# Reshaping a helical minibinder against glucosyl-3-phosphoglycerate synthase

The target was glucosyl-3-phosphoglycerate synthase from Clostridia, possibly a single domain of it: MSVAAIIPAYNEGKTIGNVLKVLMAMKDLDEVIVVNDGSGDNTATVARNYNARVVDLPKNSGKSIAVLTGVKNTQAEIILMLDADLVGLKELHVRELLQPVYSGEAAMTIGIFKNGRGATDLAQRIAPFLSGQRALKRDVFDKLEKYSVKDYGLEIALTLMAERENIRVREVELRNLTHVMKEEKRGLLAGFLSRIKMYWDIIYCVIKFRLEVF

The starting design was a 91-residue minibinder: MSALEKMRKRLAELFEEVEKTFKKASDDDKSFDDQLDLLILILEIMLEIADVTKDFMKGSRYFHRLVRRIKKDLRELRRRKRRRRRRRRRR

Predicted complex (target, then binder):
Amino acid sequence: MSVAAIIPAYNEGKTIGNVLKVLMAMKDLDEVIVVNDGSGDNTATVARNYNARVVDLPKNSGKSIAVLTGVKNTQAEIILMLDADLVGLKELHVRELLQPVYSGEAAMTIGIFKNGRGATDLAQRIAPFLSGQRALKRDVFDKLEKYSVKDYGLEIALTLMAERENIRVREVELRNLTHVMKEEKRGLLAGFLSRIKMYWDIIYCVIKFRLEVF
Amino acid sequence: MSALEKMRKRLAELFEEVEKTFKKASDDDKSFDDQLDLLILILEIMLEIADVTKDFMKGSRYFHRLVRRIKKDLRELRRRKRRRRRRRRRR
Repeated sequence: MSVAAIIPAYNEGKTIGNVLKVLMAMKDLDEVIVVNDGSGDNTATVARNYNARVVDLPKNSGKSIAVLTGVKNTQAEIILMLDADLVGLKELHVRELLQPVYSGEAAMTIGIFKNGRGATDLAQRIAPFLSGQRALKRDVFDKLEKYSVKDYGLEIALTLMAERENIRVREVELRNLTHVMKEEKRGLLAGFLSRIKMYWDIIYCVIKFRLEVF
Repeated sequence: MSALEKMRKRLAELFEEVEKTFKKASDDDKSFDDQLDLLILILEIMLEIADVTKDFMKGSRYFHRLVRRIKKDLRELRRRKRRRRRRRRRR
């Protein structure tokens, strides 16, 4: 089965090379597609220097549109979604995401960051809704036609749709992998506010999604 | 009014209250204690929303995971509020 990696990127010129360095060296991937979401920095240039295929959007359209555009630009049977700002990505992480989908054990995997001791009881409980690290069969995207992705965000919509459609999903622990830390996330209450905003985004989308079926 | 209509009316009220409280919590002029109180209130309203919708959310393991995480953060913020009250007292 063919595999395409889809990397949505907006102003990630400083970080995307670290991701592409790993992906472009892997024979497990048939395509690596960077979707440049209207970056104002050198993101596209860096991606091209690594010989990744670059699809340029004319302006910032959001991560969901960028990913969907990348999927439309490939015929691969398996889609690997990865963020452009990962720290610590290794070939093992990619293989762990792909293996359950490639074997047919699952239709989608969701990567859960596991950093430090005990993974704080393993999973941030919300990670399945927000994770941008996934592998999935292409035909899972066919089922999204029933849903308005732009109203929910792609990652949330994929997770909710998988629950509703009883799609086999496997959570995959990704050890020593994380995002680049933003400098604005300082202070105790700022950290809680950010996390609580993420909870609200999920609750809002979940409630809207469920009420449409009544 | 049907049970569904009552639920929708209550949800509209709770959604409005959460969004209003978020706006206040994002205001840079709030003291630490005021912001702490606003964050606690937001979590409490989210749990009320979860309770109001519980029958419609049966079987959603991801939603239940989220609710457990919200409860954990609420306990942590309430614990910090109690600690701050004790430090401000003279006894």

The site centred on a largely hydrophobic helical stretch of the target, from Leu188 to Leu211, with Ile196, Tyr199, Trp200 and Ile203 in the middle. Charged residues, including Arg125, Glu163, Arg195 and Arg210, lay around it, and the binder met it with three helices. Throughout, residues numbered above 100 belong to the target and the rest to the binder.

All structures and binding effects described here were computed, not measured.

## 1. Positions 15, 19 and 66

Replacing Phe15 with Met, Glu19 with Tyr and Leu66 with Ala decreased predicted affinity relative to the starting design. In the first helix, Met15 kept Phe15's contacts with the target's Trp200 and Tyr204 but missed Ile207, while Tyr19 found no lasting partner. In the third helix, Ala66 reached only Ile202, where leucine had also covered Tyr199 and Ile203. Thinner hydrophobic packing was a plausible cause, and the start remained the running best.

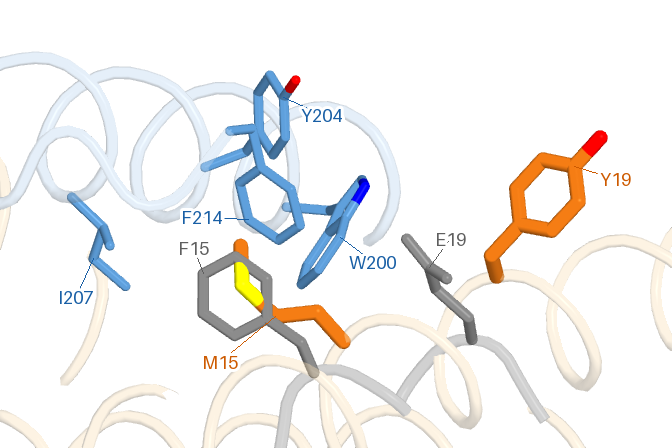
Phe15 to Met and Glu19 to Tyr near Trp200, Tyr204 and Ile207, with old side chains gray, new ones orange and target residues blue. In every panel, a dashed line is a polar contact in that particular model; the text goes by what most predictions agree on, which may be fewer bonds.

## 2. Positions 39 and 70

With Leu39 to Gly and Ile70 to Gln, the design scored far below the start and could not be placed reliably on the target. Leu39, in the second helix, had rested against Leu189, Leu193 and Ile196, and Ile70 against Tyr199. Glycine removes a side chain and tends to destabilize helices, while glutamine makes a greasy contact polar. Either could have done the damage.

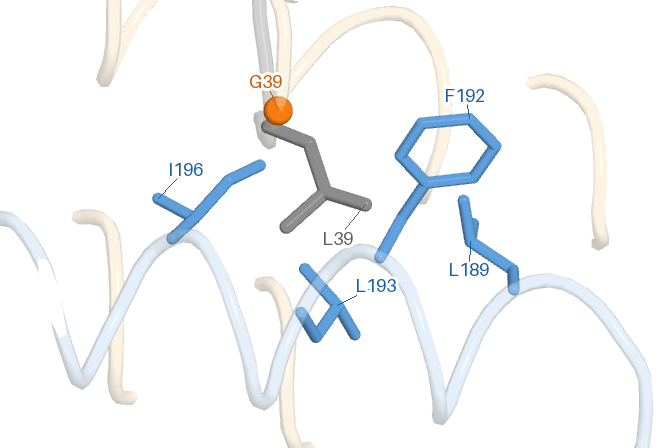
Leu39 to Gly beside the target's Leu189, Phe192, Leu193 and Ile196.

## 3. Positions 8 and 49

Arg8 to Phe and Ile49 to Tyr gave a design expected to be a much weaker binder than the start. It too had no dependable binding geometry. Arg8 had only grazed the target's Leu211, whereas Ile49 had leaned on Trp200. A bulky tyrosine may have crowded that spot, though its effect could not be separated from that of Phe8.

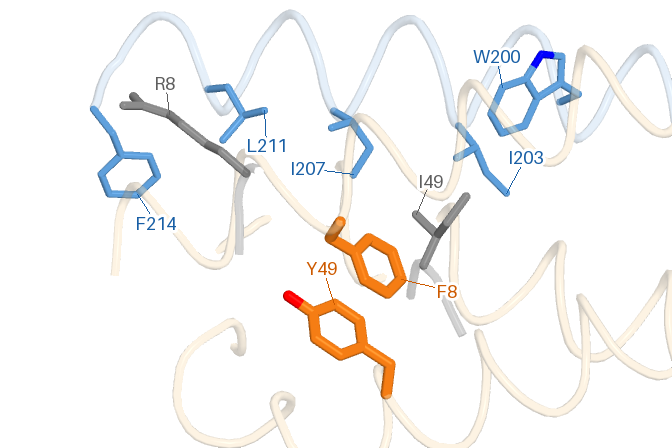
Ile49 to Tyr and Arg8 to Phe, overlaid on the earlier design's pose near Trp200, Ile207 and Leu211.

## 4. Positions 62 and 69

Tyr62 to Phe and Arg69 to Trp left predicted affinity essentially unchanged, so the start stayed the running best. Phe62 sat against the same target residues as tyrosine (Pro128, Phe129, Thr159 and Glu163), suggesting that the hydroxyl was dispensable. Trp69 lay against Arg125 and Tyr199. It removed a positive charge near Arg195 but gave up a hydrogen bond to Tyr199, and these effects may have cancelled.

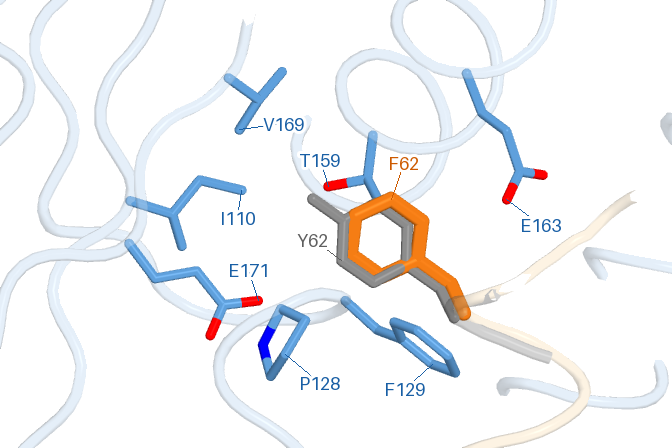
Tyr62 to Phe among the target's Pro128, Phe129, Thr159 and Glu163.

## 5. Positions 46, 61 and 69

The combination of Met46 to Phe, Arg61 to Lys and Arg69 to Gln scored above the start. Phe46 brought a rigid ring to the patch that methionine had covered: Ile196, Tyr199, Trp200 and Ile203. Position 61, previously without a stable contact, gained a backbone hydrogen bond to Glu163.

Gln69 touched Leu122 and hydrogen-bonded to both Arg125 and Tyr199. A neutral amide plausibly suited this corner because it could still bond to the tyrosine without repelling Arg195. No single replacement could be credited, and all three entered the new running best.

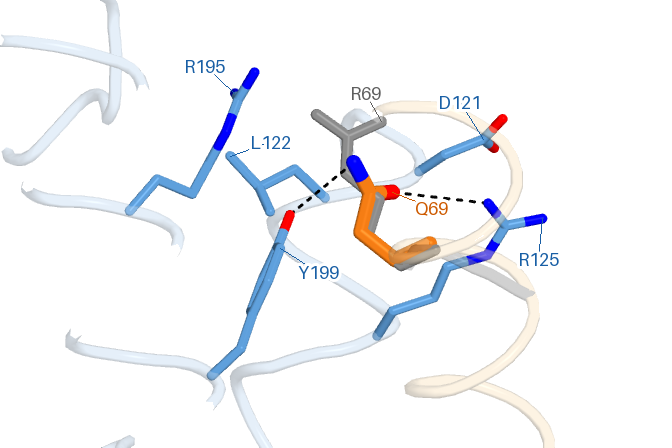
Arg69 to Gln near the target's Leu122, Arg125, Arg195 and Tyr199.

## 6. Position 56

On its own, Phe56 to Glu increased predicted affinity over design 5. The phenylalanine, in the second helix, had lain against the target's Leu211 and Phe214, with a backbone hydrogen bond to Arg210. Glutamate kept contact with Phe214 and formed a salt bridge with Arg210. Charge pairing probably helped at this end of the site, although the first helix also shifted its contacts. This design became the running best.

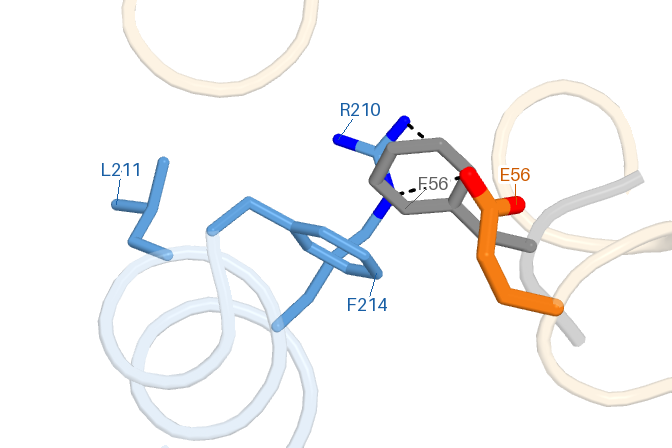
Phe56 to Glu beside the target's Arg210, Leu211 and Phe214.

## 7. Positions 60, 72 and 80

Ser60 to Tyr, Lys72 to Glu and Arg80 to Glu were together computed to be unfavorable against design 6. In the loop before the third helix, Ser60 had hydrogen-bonded to the target's Glu163. Tyrosine exchanged that bond for packing against Phe129, Leu160, Glu163, Val206 and Arg210. Glu72 paired with Arg125, and position 80 stayed on Leu188. Elsewhere, Gln69 lost its bond to Tyr199, so the new contacts may have come at the expense of better ones.

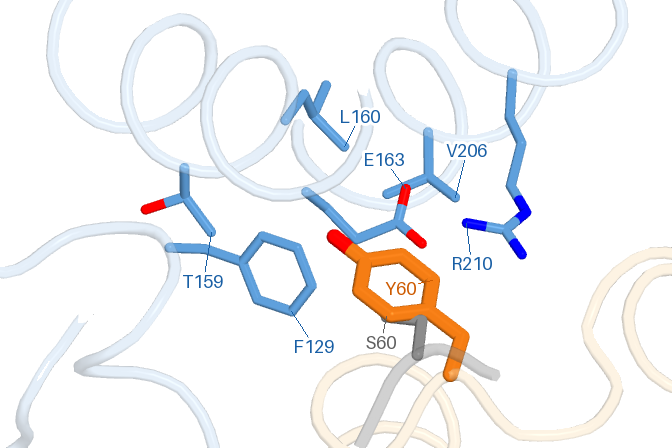
Ser60 to Tyr near the target's Phe129, Leu160, Glu163, Val206 and Arg210.

## 8. Positions 60 and 68

When Ser60 to Tyr was paired with Arg68 to Glu, the design scored far below design 6. Tyr60 again gave up the bond to Glu163, this time settling against Leu160, Ile202 and Val206, and the salt bridge from Glu56 to Arg210 disappeared. Glu68 removed a like charge near the target's Arg125 but made no stable contact. The ring may have been too large for this loop position, though it was never tested alone.

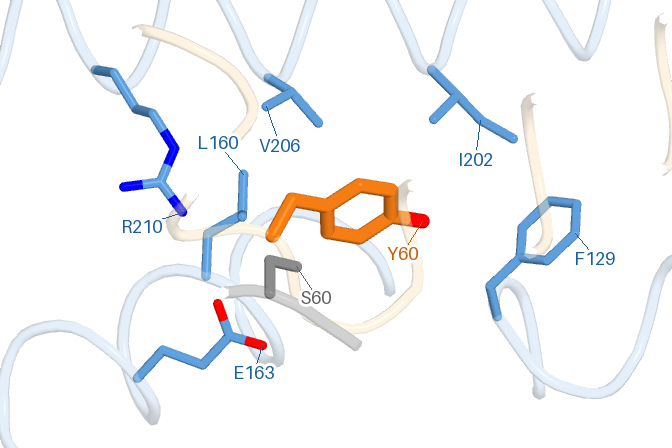
Ser60 to Tyr beside the target's Leu160, Glu163, Ile202 and Val206.

## 9. Positions 32 and 69

Predicted affinity decreased sharply from design 6 with Phe32 to Leu and Gln69 to Glu. Leu32 only brushed the target's Leu189, on which phenylalanine had rested. Glu69 formed a salt bridge with Arg125, but its hydrogen bond with Tyr199 now involved the backbone, and it left Leu122 for Ile126. The first helix also rearranged its contacts. These changes did not clearly account for so large a drop.

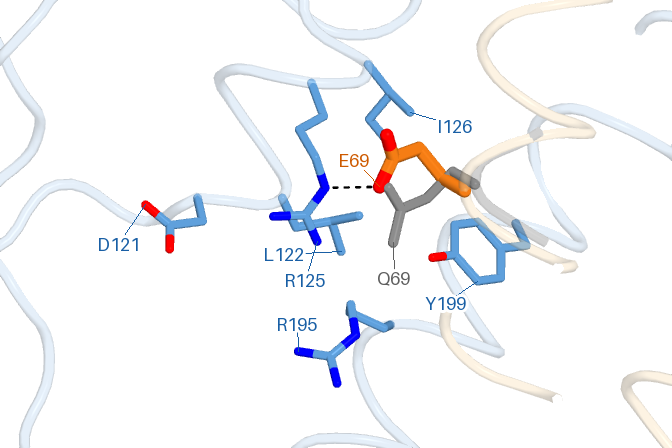
Gln69 to Glu near the target's Leu122, Arg125, Ile126 and Tyr199.

## 10. Position 54

Lys54 to Arg produced a design expected to be a weaker binder than design 6. Neither side chain, in the second helix, held a contact with the target, and the charge was unchanged. The binder's Met1 newly touched Leu211, but the contacts offered no explanation for the loss.

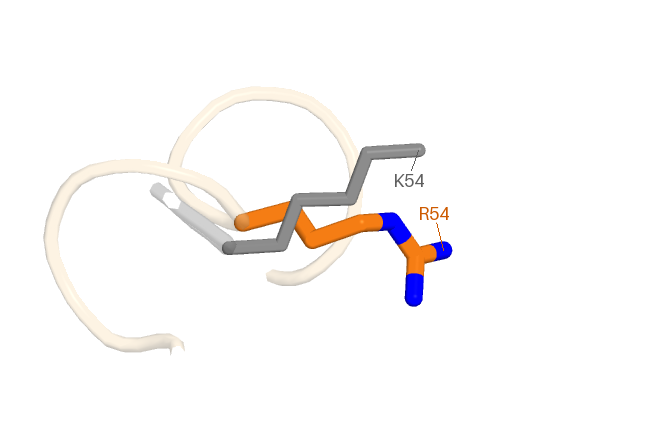
Lys54 to Arg, with no target residue near enough to be shown.

## 11. Positions 46, 56 and 80

A design carrying Phe46 to Leu, Glu56 to Gly and Arg80 to Lys scored below design 6. Leu46 still met the target's Ile196 and Trp200 but fell short of Tyr199 and Ile203. Gly56 could form no salt bridge with Arg210, while Lys80 stayed on Leu188. Reduced central packing and the missing charge pair were both plausible causes.

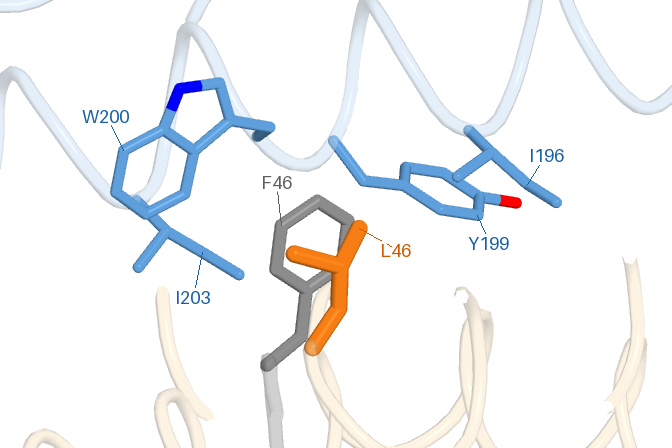
Phe46 to Leu against the target's Ile196, Tyr199, Trp200 and Ile203.

## 12. Position 36

Leu36 to Arg was computed to be unfavorable compared with design 6. Both side chains reached the target's Leu189 from the second helix, but arginine brought a charge to a nonpolar partner, probably a poorer match. The first helix also lost contacts with Lys197, Tyr204 and Arg210.

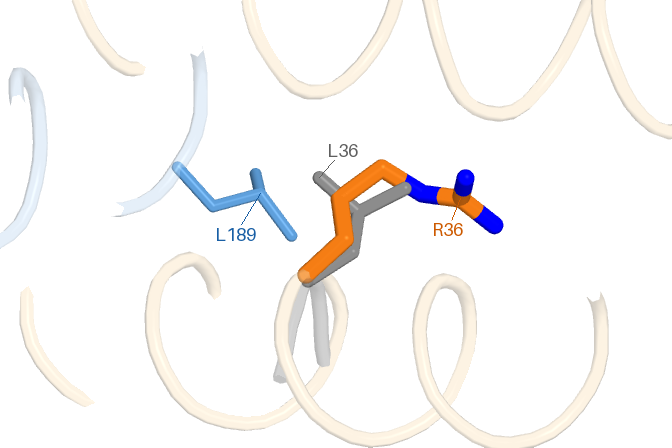
Leu36 to Arg next to the target's Leu189.

## 13. Position 72

Made alone, Lys72 to Glu greatly decreased predicted affinity relative to design 6. Lysine had scarcely touched the target's Arg125. Glutamate formed a salt bridge with it, but also sat close to the negative Asp121, and farther away Glu56 lost its hold on Arg210 and Phe214. Repulsion and a disturbed fit may have outweighed the new pair. Design 7 had contained the same replacement with a smaller loss, so the surrounding sequence apparently mattered.

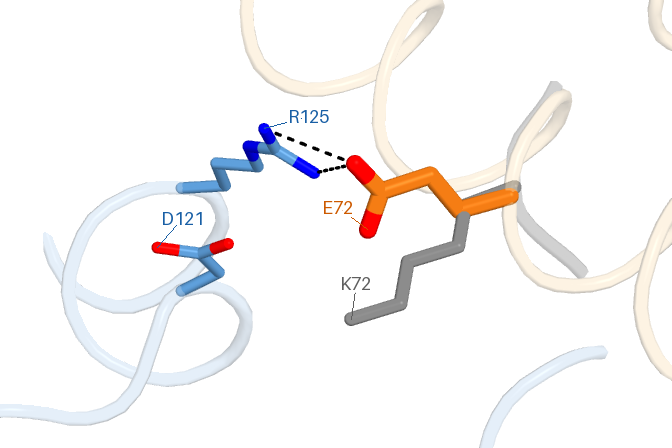
Lys72 to Glu near the target's Asp121 and Arg125.

## 14. Positions 32 and 63

With Phe32 to Asp and Phe63 to Trp, the design was expected to be a stronger binder than design 6. Trp63 kept phenylalanine's target partners, Ile203 and Val206, and its larger ring may have covered them more fully. Phe15 regained Tyr204 and Ile207. Asp32 made only glancing contact with Leu189, much like Leu32 in design 9, suggesting that close packing there was not essential. Both replacements passed into the running best, their separate contributions unknown.

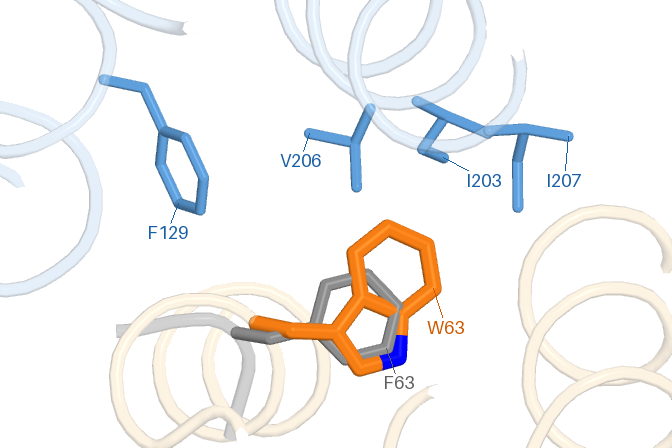
Phe63 to Trp near the target's Ile203, Val206 and Ile207.

## 15. Positions 35 and 68

Gln35 to Lys and Arg68 to Leu increased predicted affinity over design 14, and both were kept. Lys35 largely withdrew from the target's Leu189. Leu68 hardly touched Arg125 but removed a positive charge beside it, and Trp63 extended its reach to Ile207. Reduced repulsion may have helped, although Glu68 had also removed that charge in the poorly scoring design 8, so it was no guarantee of a gain.

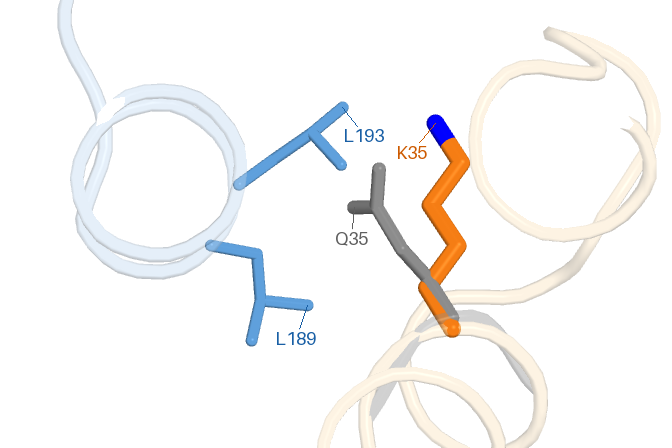
Gln35 to Lys near the target's Leu189 and Leu193.

## The resulting binder

Design 15 was the overall best, scoring far above the start with a confidently modelled interface. It carried Phe32 to Asp, Gln35 to Lys, Met46 to Phe, Phe56 to Glu, Arg61 to Lys, Phe63 to Trp, Arg68 to Leu and Arg69 to Gln.

Its sequence was: MSALEKMRKRLAELFEEVEKTFKKASDDDKSDDDKLDLLILILEIFLEIADVTKDEMKGSKYWHRLVLQIKKDLRELRRRKRRRRRRRRRR

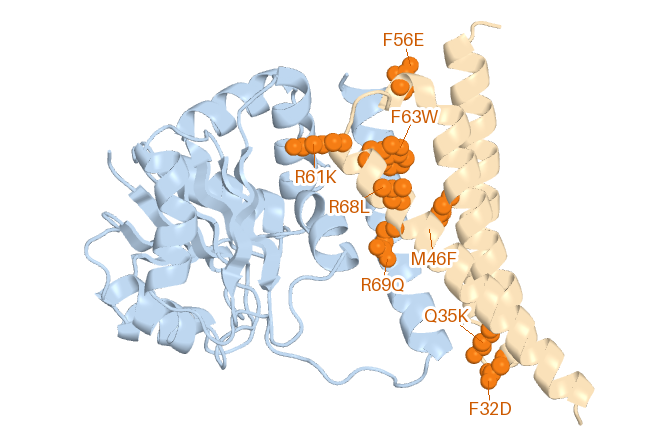
The whole final complex, with the target pale blue, the binder pale orange and side chains that differ from the start as orange spheres.

## What this target wants from a binder

The predictions favored full hydrophobic coverage of the target's helix from Leu189 to Ile207. The binder supplied it with aromatic rings at positions 15, 22, 46 and 63 and aliphatic side chains at 36, 39, 43, 49, 66 and 70. A ring at 62 covered the neighboring Pro128 and Phe129.

Around that core, they favored Gln69 bonding to Arg125 and Tyr199, a small Ser60 bonding to Glu163, and Lys72 and Asp73 pairing with Asp121 and Arg195. Glutamate was preferred to phenylalanine at 56, although in the final model it retained only a backbone hydrogen bond to Arg210.

They disfavored Arg36, Arg54 and Glu72, each tested alone. With less certainty, since these came in combinations, they argued against smaller side chains at 39, 46 and 66 and against tyrosine at 49 or 60. Every design that put a glutamate at 68, 69 or 72, near the target's Arg125, had lower predicted affinity, even when a salt bridge formed.